# Side-chain edits in a minibinder against a Micromonospora acyl carrier protein

The starting design was a helical minibinder of 93 residues, modelled against an acyl carrier protein from an unclassified Micromonospora. All structures and outcomes described here were computed, so each change in binding is a prediction rather than a measurement.

Target sequence: MTDEIRAFLLAALTEMKYDVGDVDDDTVFGPAGLDVDSLGLAELAVRVEDRFGVAFDDDEAEELAMMTVGEFSRAVAARIAPASAH

Starting binder sequence: SSMEKVEEIKEKLVDLVIEMLKKEHPEYIPFVLDLADKVEDPSDLADYARWLGFLLALLFDREDPEVKGKWEEFDKLKAQAKKLAKEWQEANN

Co-folded model of the target and the binder:
Amino acid sequence: MTDEIRAFLLAALTEMKYDVGDVDDDTVFGPAGLDVDSLGLAELAVRVEDRFGVAFDDDEAEELAMMTVGEFSRAVAARIAPASAH
Amino acid sequence: SSMEKVEEIKEKLVDLVIEMLKKEHPEYIPFVLDLADKVEDPSDLADYARWLGFLLALLFDREDPEVKGKWEEFDKLKAQAKKLAKEWQEANN
Repeated sequence: MTDEIRAFLLAALTEMKYDVGDVDDDTVFGPAGLDVDSLGLAELAVRVEDRFGVAFDDDEAEELAMMTVGEFSRAVAARIAPASAH
Repeated sequence: SSMEKVEEIKEKLVDLVIEMLKKEHPEYIPFVLDLADKVEDPSDLADYARWLGFLLALLFDREDPEVKGKWEEFDKLKAQAKKLAKEWQEANN
């Protein structure tokens, strides 16, 4: 499940024109890593909610900006386990 | 009708978000307007409100007193959009 989420994230980032060639689980979304801007983060969050049937509070988008790809993938996976009843 | 409610809520969301963005983040206003044009049904509206919420949270602190009142108004509009989408989906089942 986490691997599926990671693959989805990379595909979405590629569609948003981010360079994912060097991305691993320790890469942050913020300026030290992918440097995803606010438009990109908002779009990514919506795409993940729709694809995996999970929900984020608006406040959680700010936290996502400080996460690594691995941290975010695991956070989504944790929400999917109870979200089978969405 | 549900379509009339969609347009009413959408206009209020757009006006509010533009007001929040115009001083310090005017570069995002064209994107807000471009996506508004793609909102047709209540499900689209709920998705749009979610996107706006994430964008605003990335740009503004909810505790900033200059925006707190506008955040409260936004939360109400987002809840209305979510309720409308839920009712619309149930009516189509």

The binder rested mainly on its helix 3, where W51, F54, L55, L58 and L59 covered a largely nonpolar helical patch of the target that included S38, L39, L41, A42, A45, V46 and A61. From binder helix 2, Y28 and F31 touched target L39.

Acidic target residues bordered this patch. Binder R50 formed a salt bridge with target E49, while binder R62 and K78 paired with target D58 and binder A57 lay against it. Binder D47 and D75 sat near like charges, target D50 and D58 respectively.

Each design below carried one edit to the binder and was compared with its parent, the best design up to that point.

## Design 1: W71Y

With W71Y, predicted binding was unchanged. W71, in helix 4, had only grazed target D58, and the smaller tyrosine made no lasting contact with the target. The position seemed to contribute little to the interface, and the starting design remained the parent.

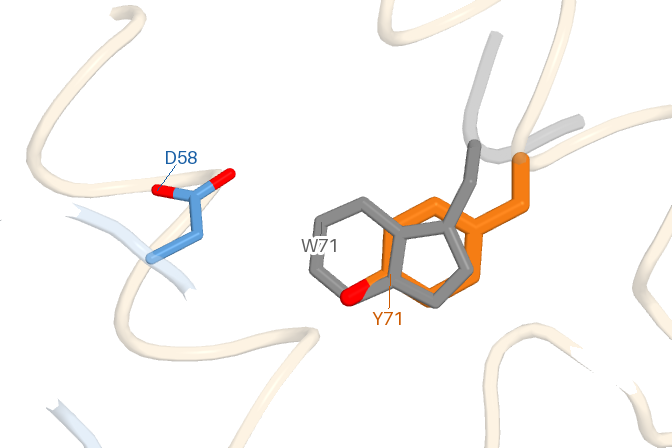
W71Y near target D58, with the old side chain in gray, the new one in orange and target residues in blue. In every panel, a dashed line is a polar contact in that particular model; the text follows the consensus of the predictions, so the two can differ.

## Design 2: W51F

W51F scored about level with the parent and was not kept. In helix 3, tryptophan had covered target L39, A42 and V46, whereas phenylalanine lay against A42 and E43. Binder R50 picked up target V46, while binder F54 and L59 lost target D58 and S38 respectively. The smaller ring apparently redistributed the packing without net benefit.

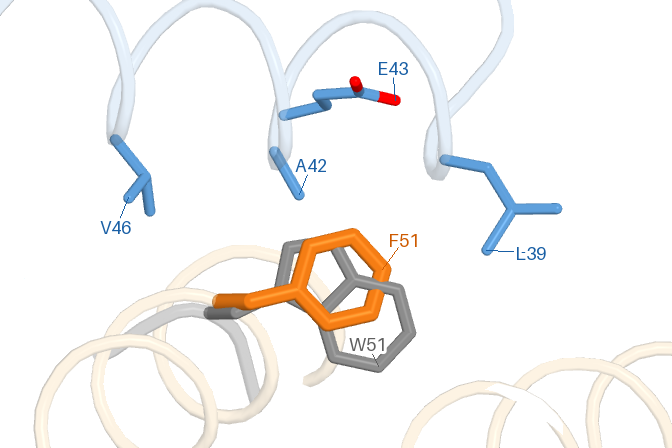
W51F with target L39, A42, E43 and V46.

## Design 3: R50G

R50G was predicted to bind far worse. The helix 3 arginine had both packed against target E49 and paired with its charge, and with glycine the complex could not be placed reliably. Glycine removes the whole side chain and also tends to destabilize helices, so either effect could have contributed.

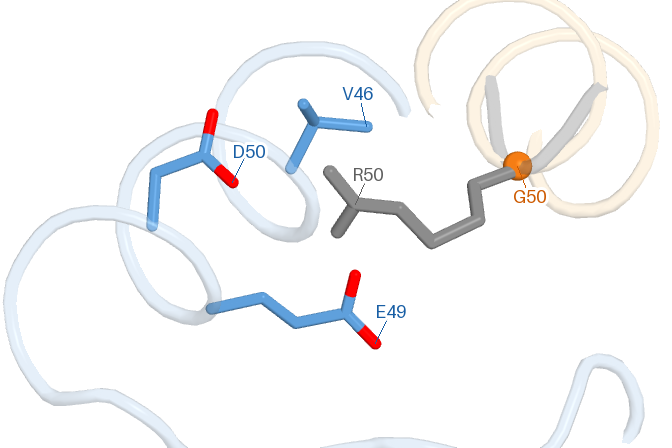
R50G laid onto the parent's pose, with target V46, E49 and D50.

## Design 4: D47R

D47R outperformed the parent in silico by a wide margin. The helix 3 aspartate had sat close to target D50, and the arginine instead packed against target E49, although without a salt bridge. Replacing a negative charge with a positive one beside this acidic edge probably relieved repulsion.

The wider interface shifted too. In helix 2, binder F31 gained target A42 and E43, and binder L35 reached target V46. Binder W51 left target L39 and A42, and binder R50 stopped packing on E49 but kept its salt bridge. This design became the parent.

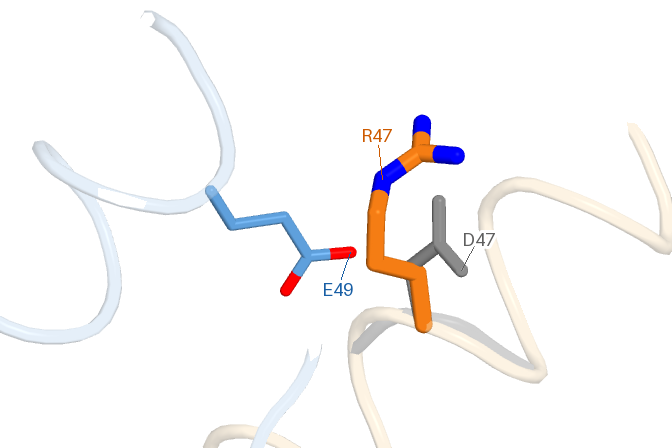
D47R beside target E49, with the old binder laid onto the new pose.

## Design 5: R50G

R50G, now made alongside R47, again sent computed binding sharply down. In this parent, R50 bridged to target E49 and lay along target A55, F56 and D57, a loop segment. Glycine only brushed target D58.

Binder W51 returned to target L39 and A42 and binder F54 gained target L41, but the new helix 2 contacts of F31 and L35 disappeared. The nearby R47 evidently could not stand in for R50.

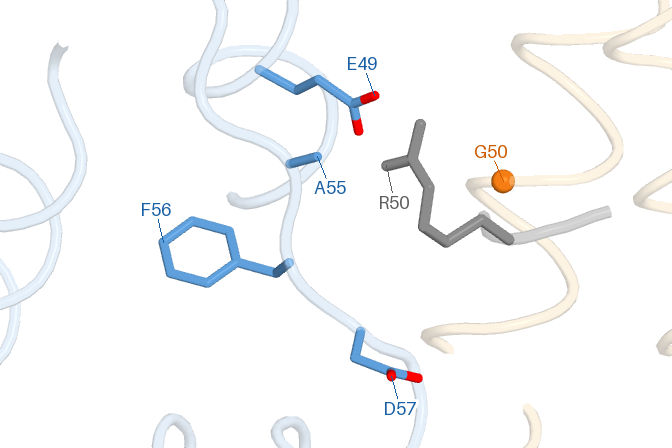
R50G with target E49, A55, F56 and D57.

## Design 6: R50I

R50I scored far below the parent and yielded no dependable model of the complex. Isoleucine is short, branched and uncharged, so it could not reproduce the salt bridge to target E49 and was probably ill suited to reaching along the target's loop.

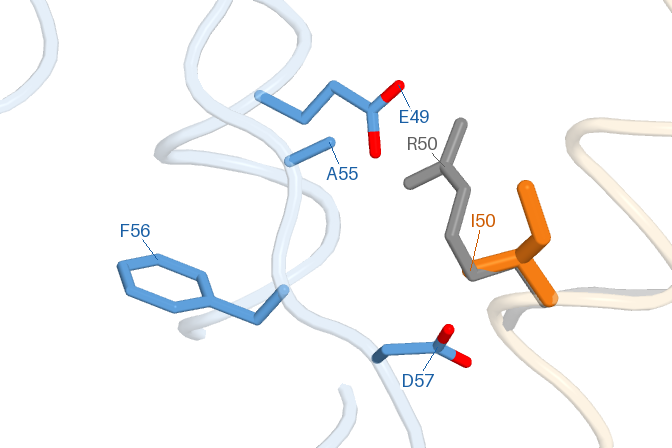
R50I laid onto the parent's pose, with target E49, A55, F56 and D57.

## Design 7: R50M

With R50M, predicted binding was greatly reduced, and the binder's placement was again uncertain. Methionine is long, flexible and comfortable in a helix, much like the stem of arginine. The result suggested that the charged tip facing target E49 mattered, beyond length or helix stability.

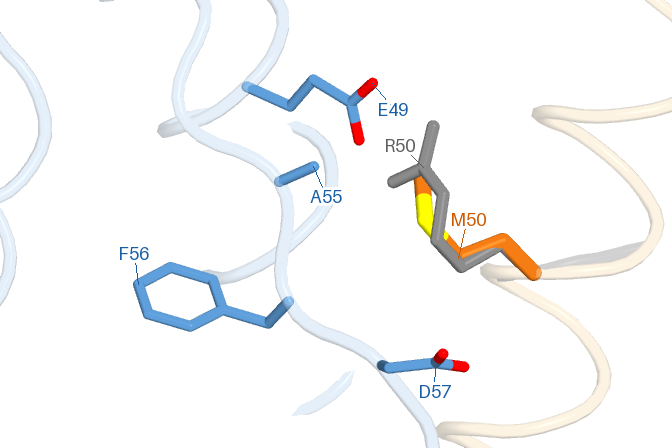
R50M laid onto the parent's pose, with target E49, A55, F56 and D57.

## Design 8: L58M

L58M underperformed the parent in silico. At this helix 3 position, methionine touched the same target residues as leucine: S38, L41 and A61. Elsewhere, binder W51 regained target L39 and A42 and binder F54 gained target E49, while binder F31 lost target A42 and E43 and binder L35 lost target V46. The more compact, branched leucine may have seated the binder better, although the local contacts alone did not explain the difference.

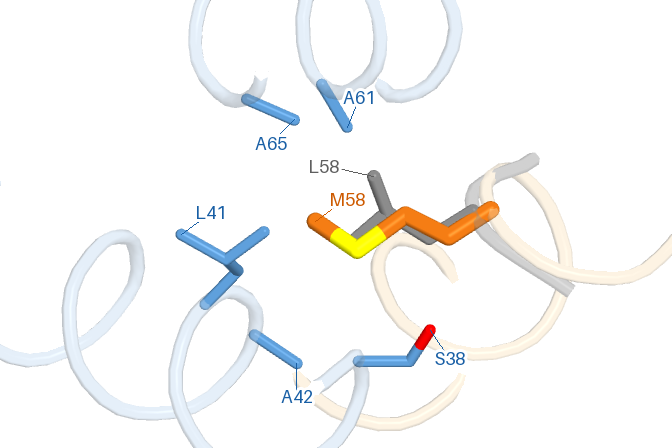
L58M with target S38, L41, A42, A61 and A65.

## Design 9: K78R

K78R was predicted to bind worse. From helix 4, lysine had formed salt bridges with both target D57 and D58, whereas arginine reached only D58. Binder R50 also lost target F56 and D57, and binder L35 lost target V46. The charge was conserved, so the bulkier arginine tip probably fitted this pair of aspartates less well.

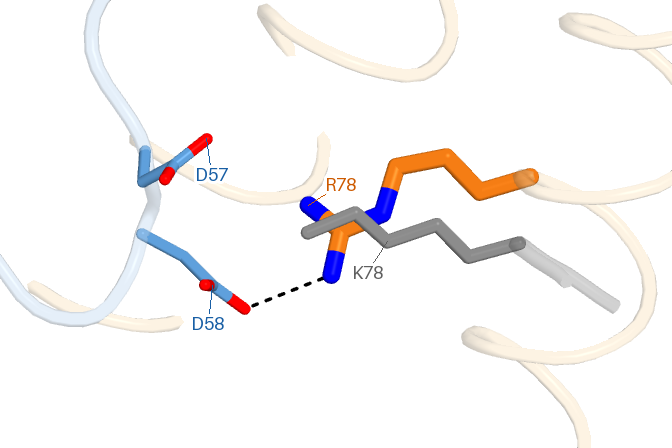
K78R with target D57 and D58.

## Design 10: A57V

Computed binding went down with A57V. The helix 3 alanine had rested on target D58. Valine kept that contact and added target E62, while binder R50 lost target A55. A larger nonpolar group has little to gain among carboxylates, and valine is a poorer helix former, either of which might explain why the added contact did not help.

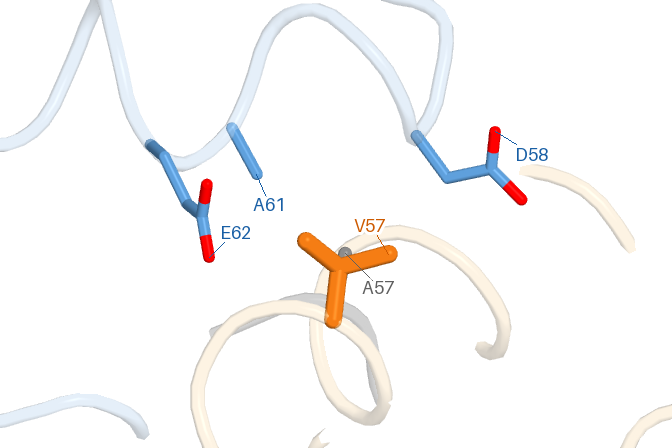
A57V with target D58, A61 and E62.

## Design 11: W51R

W51R was predicted to bind better. In the parent, tryptophan packed on target V46 and E49 and donated a hydrogen bond to E49. Arginine kept the V46 contact and formed salt bridges with both E49 and target D50. Binder Y28 also gained a hydrogen bond to the backbone of target L39.

The position lay where the nonpolar patch met the acidic edge, which plausibly suited a side chain with a hydrocarbon stem and a charged tip. This design, carrying D47R and W51R, became the parent.

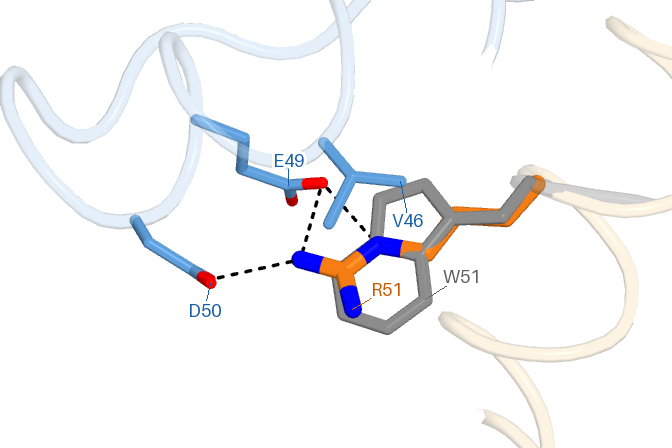
W51R with target V46, E49 and D50.

## Design 12: R50Y

R50Y underperformed heavily in silico. Tyrosine touched only target D57, giving up arginine's salt bridge to E49 and its packing on A55 and F56. As with glycine, isoleucine and methionine, an uncharged residue was a poor substitute, even with arginines now at binder positions 47 and 51.

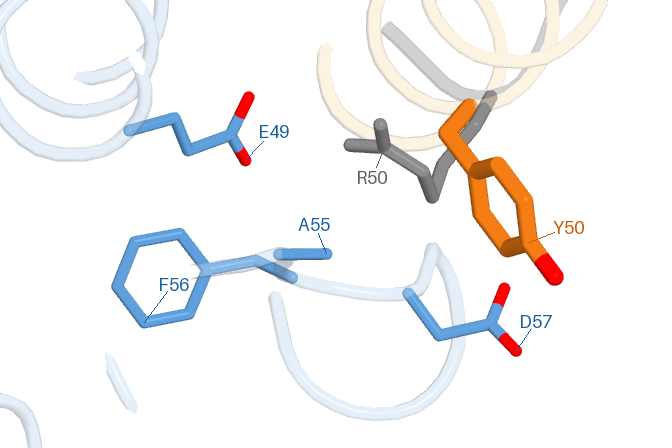
R50Y with target E49, A55, F56 and D57.

## Design 13: F54M

Predicted binding was much reduced by F54M. At the centre of helix 3, phenylalanine had packed against target A42, A45, F56, A61 and L64, and methionine retained only A42 and A61. Binder Y28 lost target S38 and its hydrogen bond to L39, and binder F31 lost target A42.

Binder R47 and R50 gained salt bridges to target D50, and binder L55 touched target S38, but these did not compensate. The broad ring appeared to fill a hydrophobic recess that a slender chain could not.

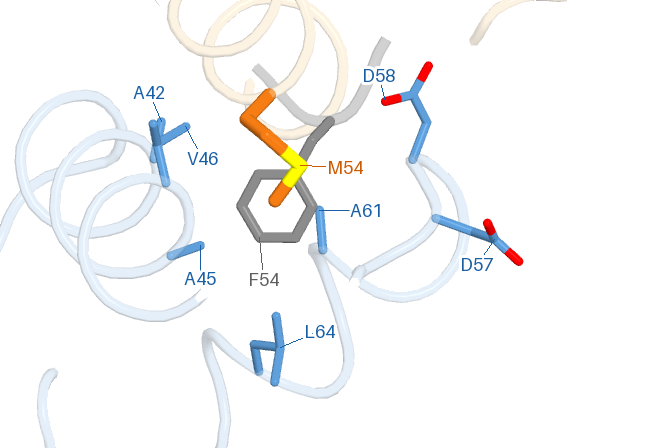
F54M with target A42, A45, V46, D57, D58, A61 and L64.

## Design 14: K78W

K78W scored far below the parent, and no trustworthy bound arrangement emerged. Lysine had paired with target D57 and D58, and tryptophan offered a bulky, neutral ring in its place. Together with K78R, this suggested that the site depended on both charge and shape.

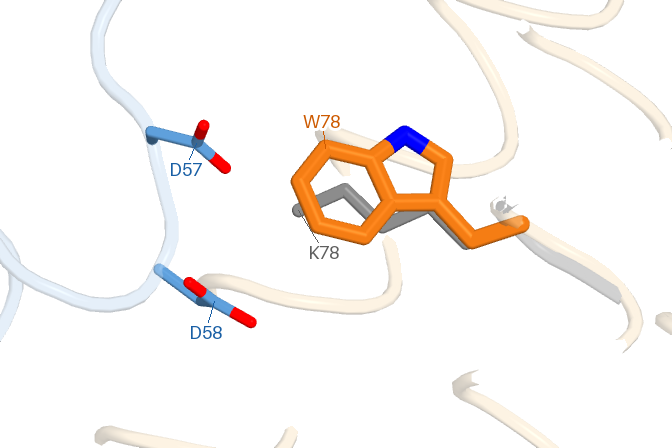
K78W laid onto the parent's pose, with target D57 and D58.

## Design 15: L35V

L35V was predicted to bind much worse. The helix 2 leucine had reached target V46, whereas the shorter valine had no stable target contact. Binder Y28 lost target S38 and its hydrogen bond to L39, and binder F31 lost target A42.

New salt bridges (binder R47 to target D50, binder R62 to target D59) and packing of binder L55 on target L39 did not offset this. Leucine may have helped to position helix 2 as a whole.

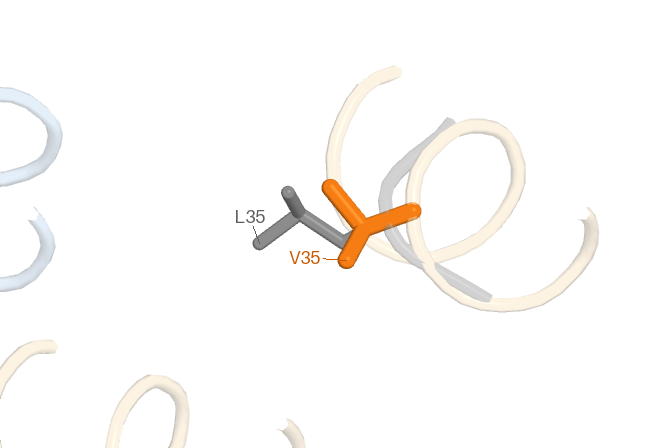
L35V with the old binder laid onto the new pose and no target residue close enough to be drawn.

## Design 16: E27D

Computed binding went up with E27D. Both glutamate and aspartate at this helix 2 position made only glancing contact with target L39, and the charge was the same, so the contacts did not account for the gain. The edit was carried forward with D47R and W51R in the new parent.

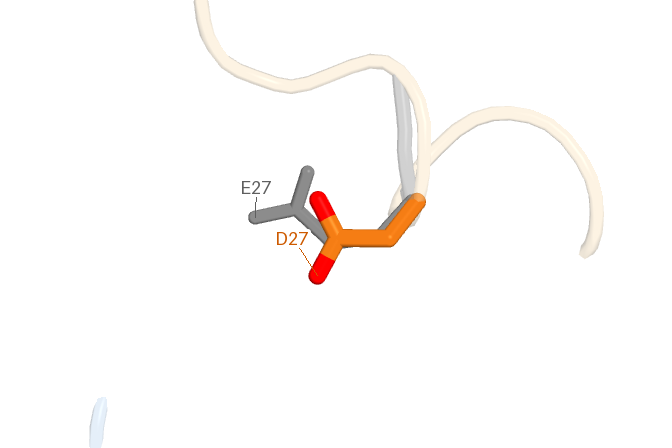
E27D, with no target residue close enough to be drawn.

## Design 17: S43N

S43N left predicted binding essentially unchanged and was not kept. Neither serine nor asparagine at this helix 3 position made sustained contact with the target. Binder R47 gained packing on target E49, with no evident benefit.

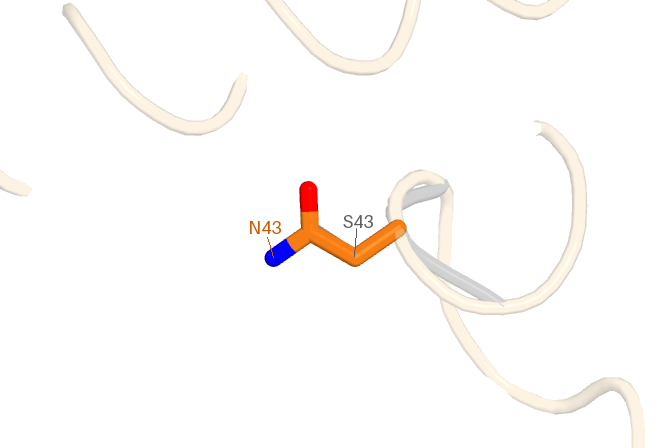
S43N, with no target residue close enough to be drawn.

## Design 18: R51V

R51V scored far below the parent. Valine still packed on target V46 but could not form arginine's salt bridges to E49 and D50. Binder R47 took over both pairings and binder L55 gained target S38, while binder Y28 lost S38. Salt bridges to the same target residues were thus apparently not interchangeable, and the smaller size of valine may also have counted against it.

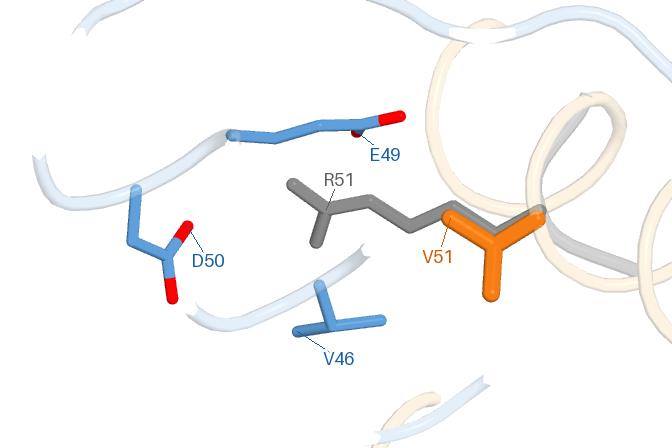
R51V with target V46, E49 and D50.

## Design 19: L58Q

With L58Q, computed binding fell steeply, and the binder found no well-defined position on the target. Leucine had packed on target S38, L41 and A61, and a polar amide would probably be costly to bury there. Methionine's milder loss was consistent with a site that preferred nonpolar side chains, and leucine's shape in particular.

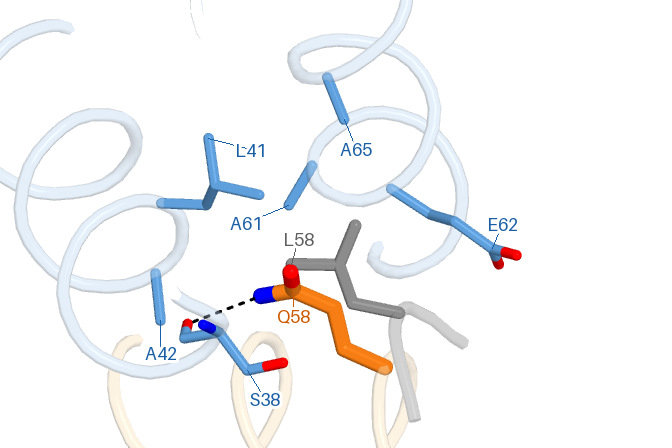
L58Q laid onto the parent's pose, with target S38, L41, A42, A61, E62 and A65.

## The resulting binder and the target's preferences

The best design overall was design 16, which carried E27D, D47R and W51R. It was predicted to bind far better than the starting design, and its interface was modelled with confidence.

Final binder sequence: SSMEKVEEIKEKLVDLVIEMLKKEHPDYIPFVLDLADKVEDPSDLARYARRLGFLLALLFDREDPEVKGKWEEFDKLKAQAKKLAKEWQEANN

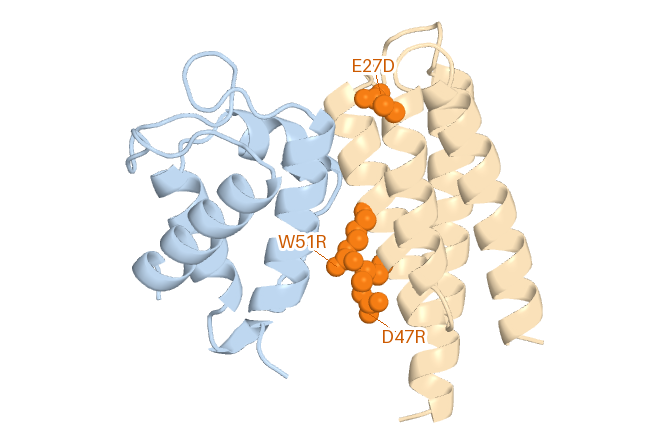
The whole final complex, with the target in pale blue, the binder in pale orange and the side chains that differ from the start as orange spheres.

The predictions favored a closely fitted hydrophobic centre: a broad aromatic ring at binder position 54 against target A42, A45, F56, A61 and L64, and leucine at 58 against target S38, L41 and A61. In helix 2, binder Y28 and F31 covered the region around target L39, though neither was edited. Leucine was preferred to valine at 35, despite having no steady target contact in the final model.

Around that centre, the predictions favored positive charges facing the target's acids. Binder R50, which paired with target E49 and hydrogen-bonded to the backbone of target F56, tolerated none of the replacements tried. Arginine at 51 spanned target V46, E49 and D50, and lysine at 78 paired with target D57 and D58. Arginine at 47 gave the largest predicted gain yet held no steady contact in the final model, so removing the aspartate may have been what mattered. The preference for aspartate at 27 remained unexplained.

The predictions disfavored an acid near target D50, neutral residues at binder positions 50 and 78, valine at 51 or 57, and slimmer or polar side chains in the centre. Additional salt bridges elsewhere did not rescue predicted binding once the central packing was lost.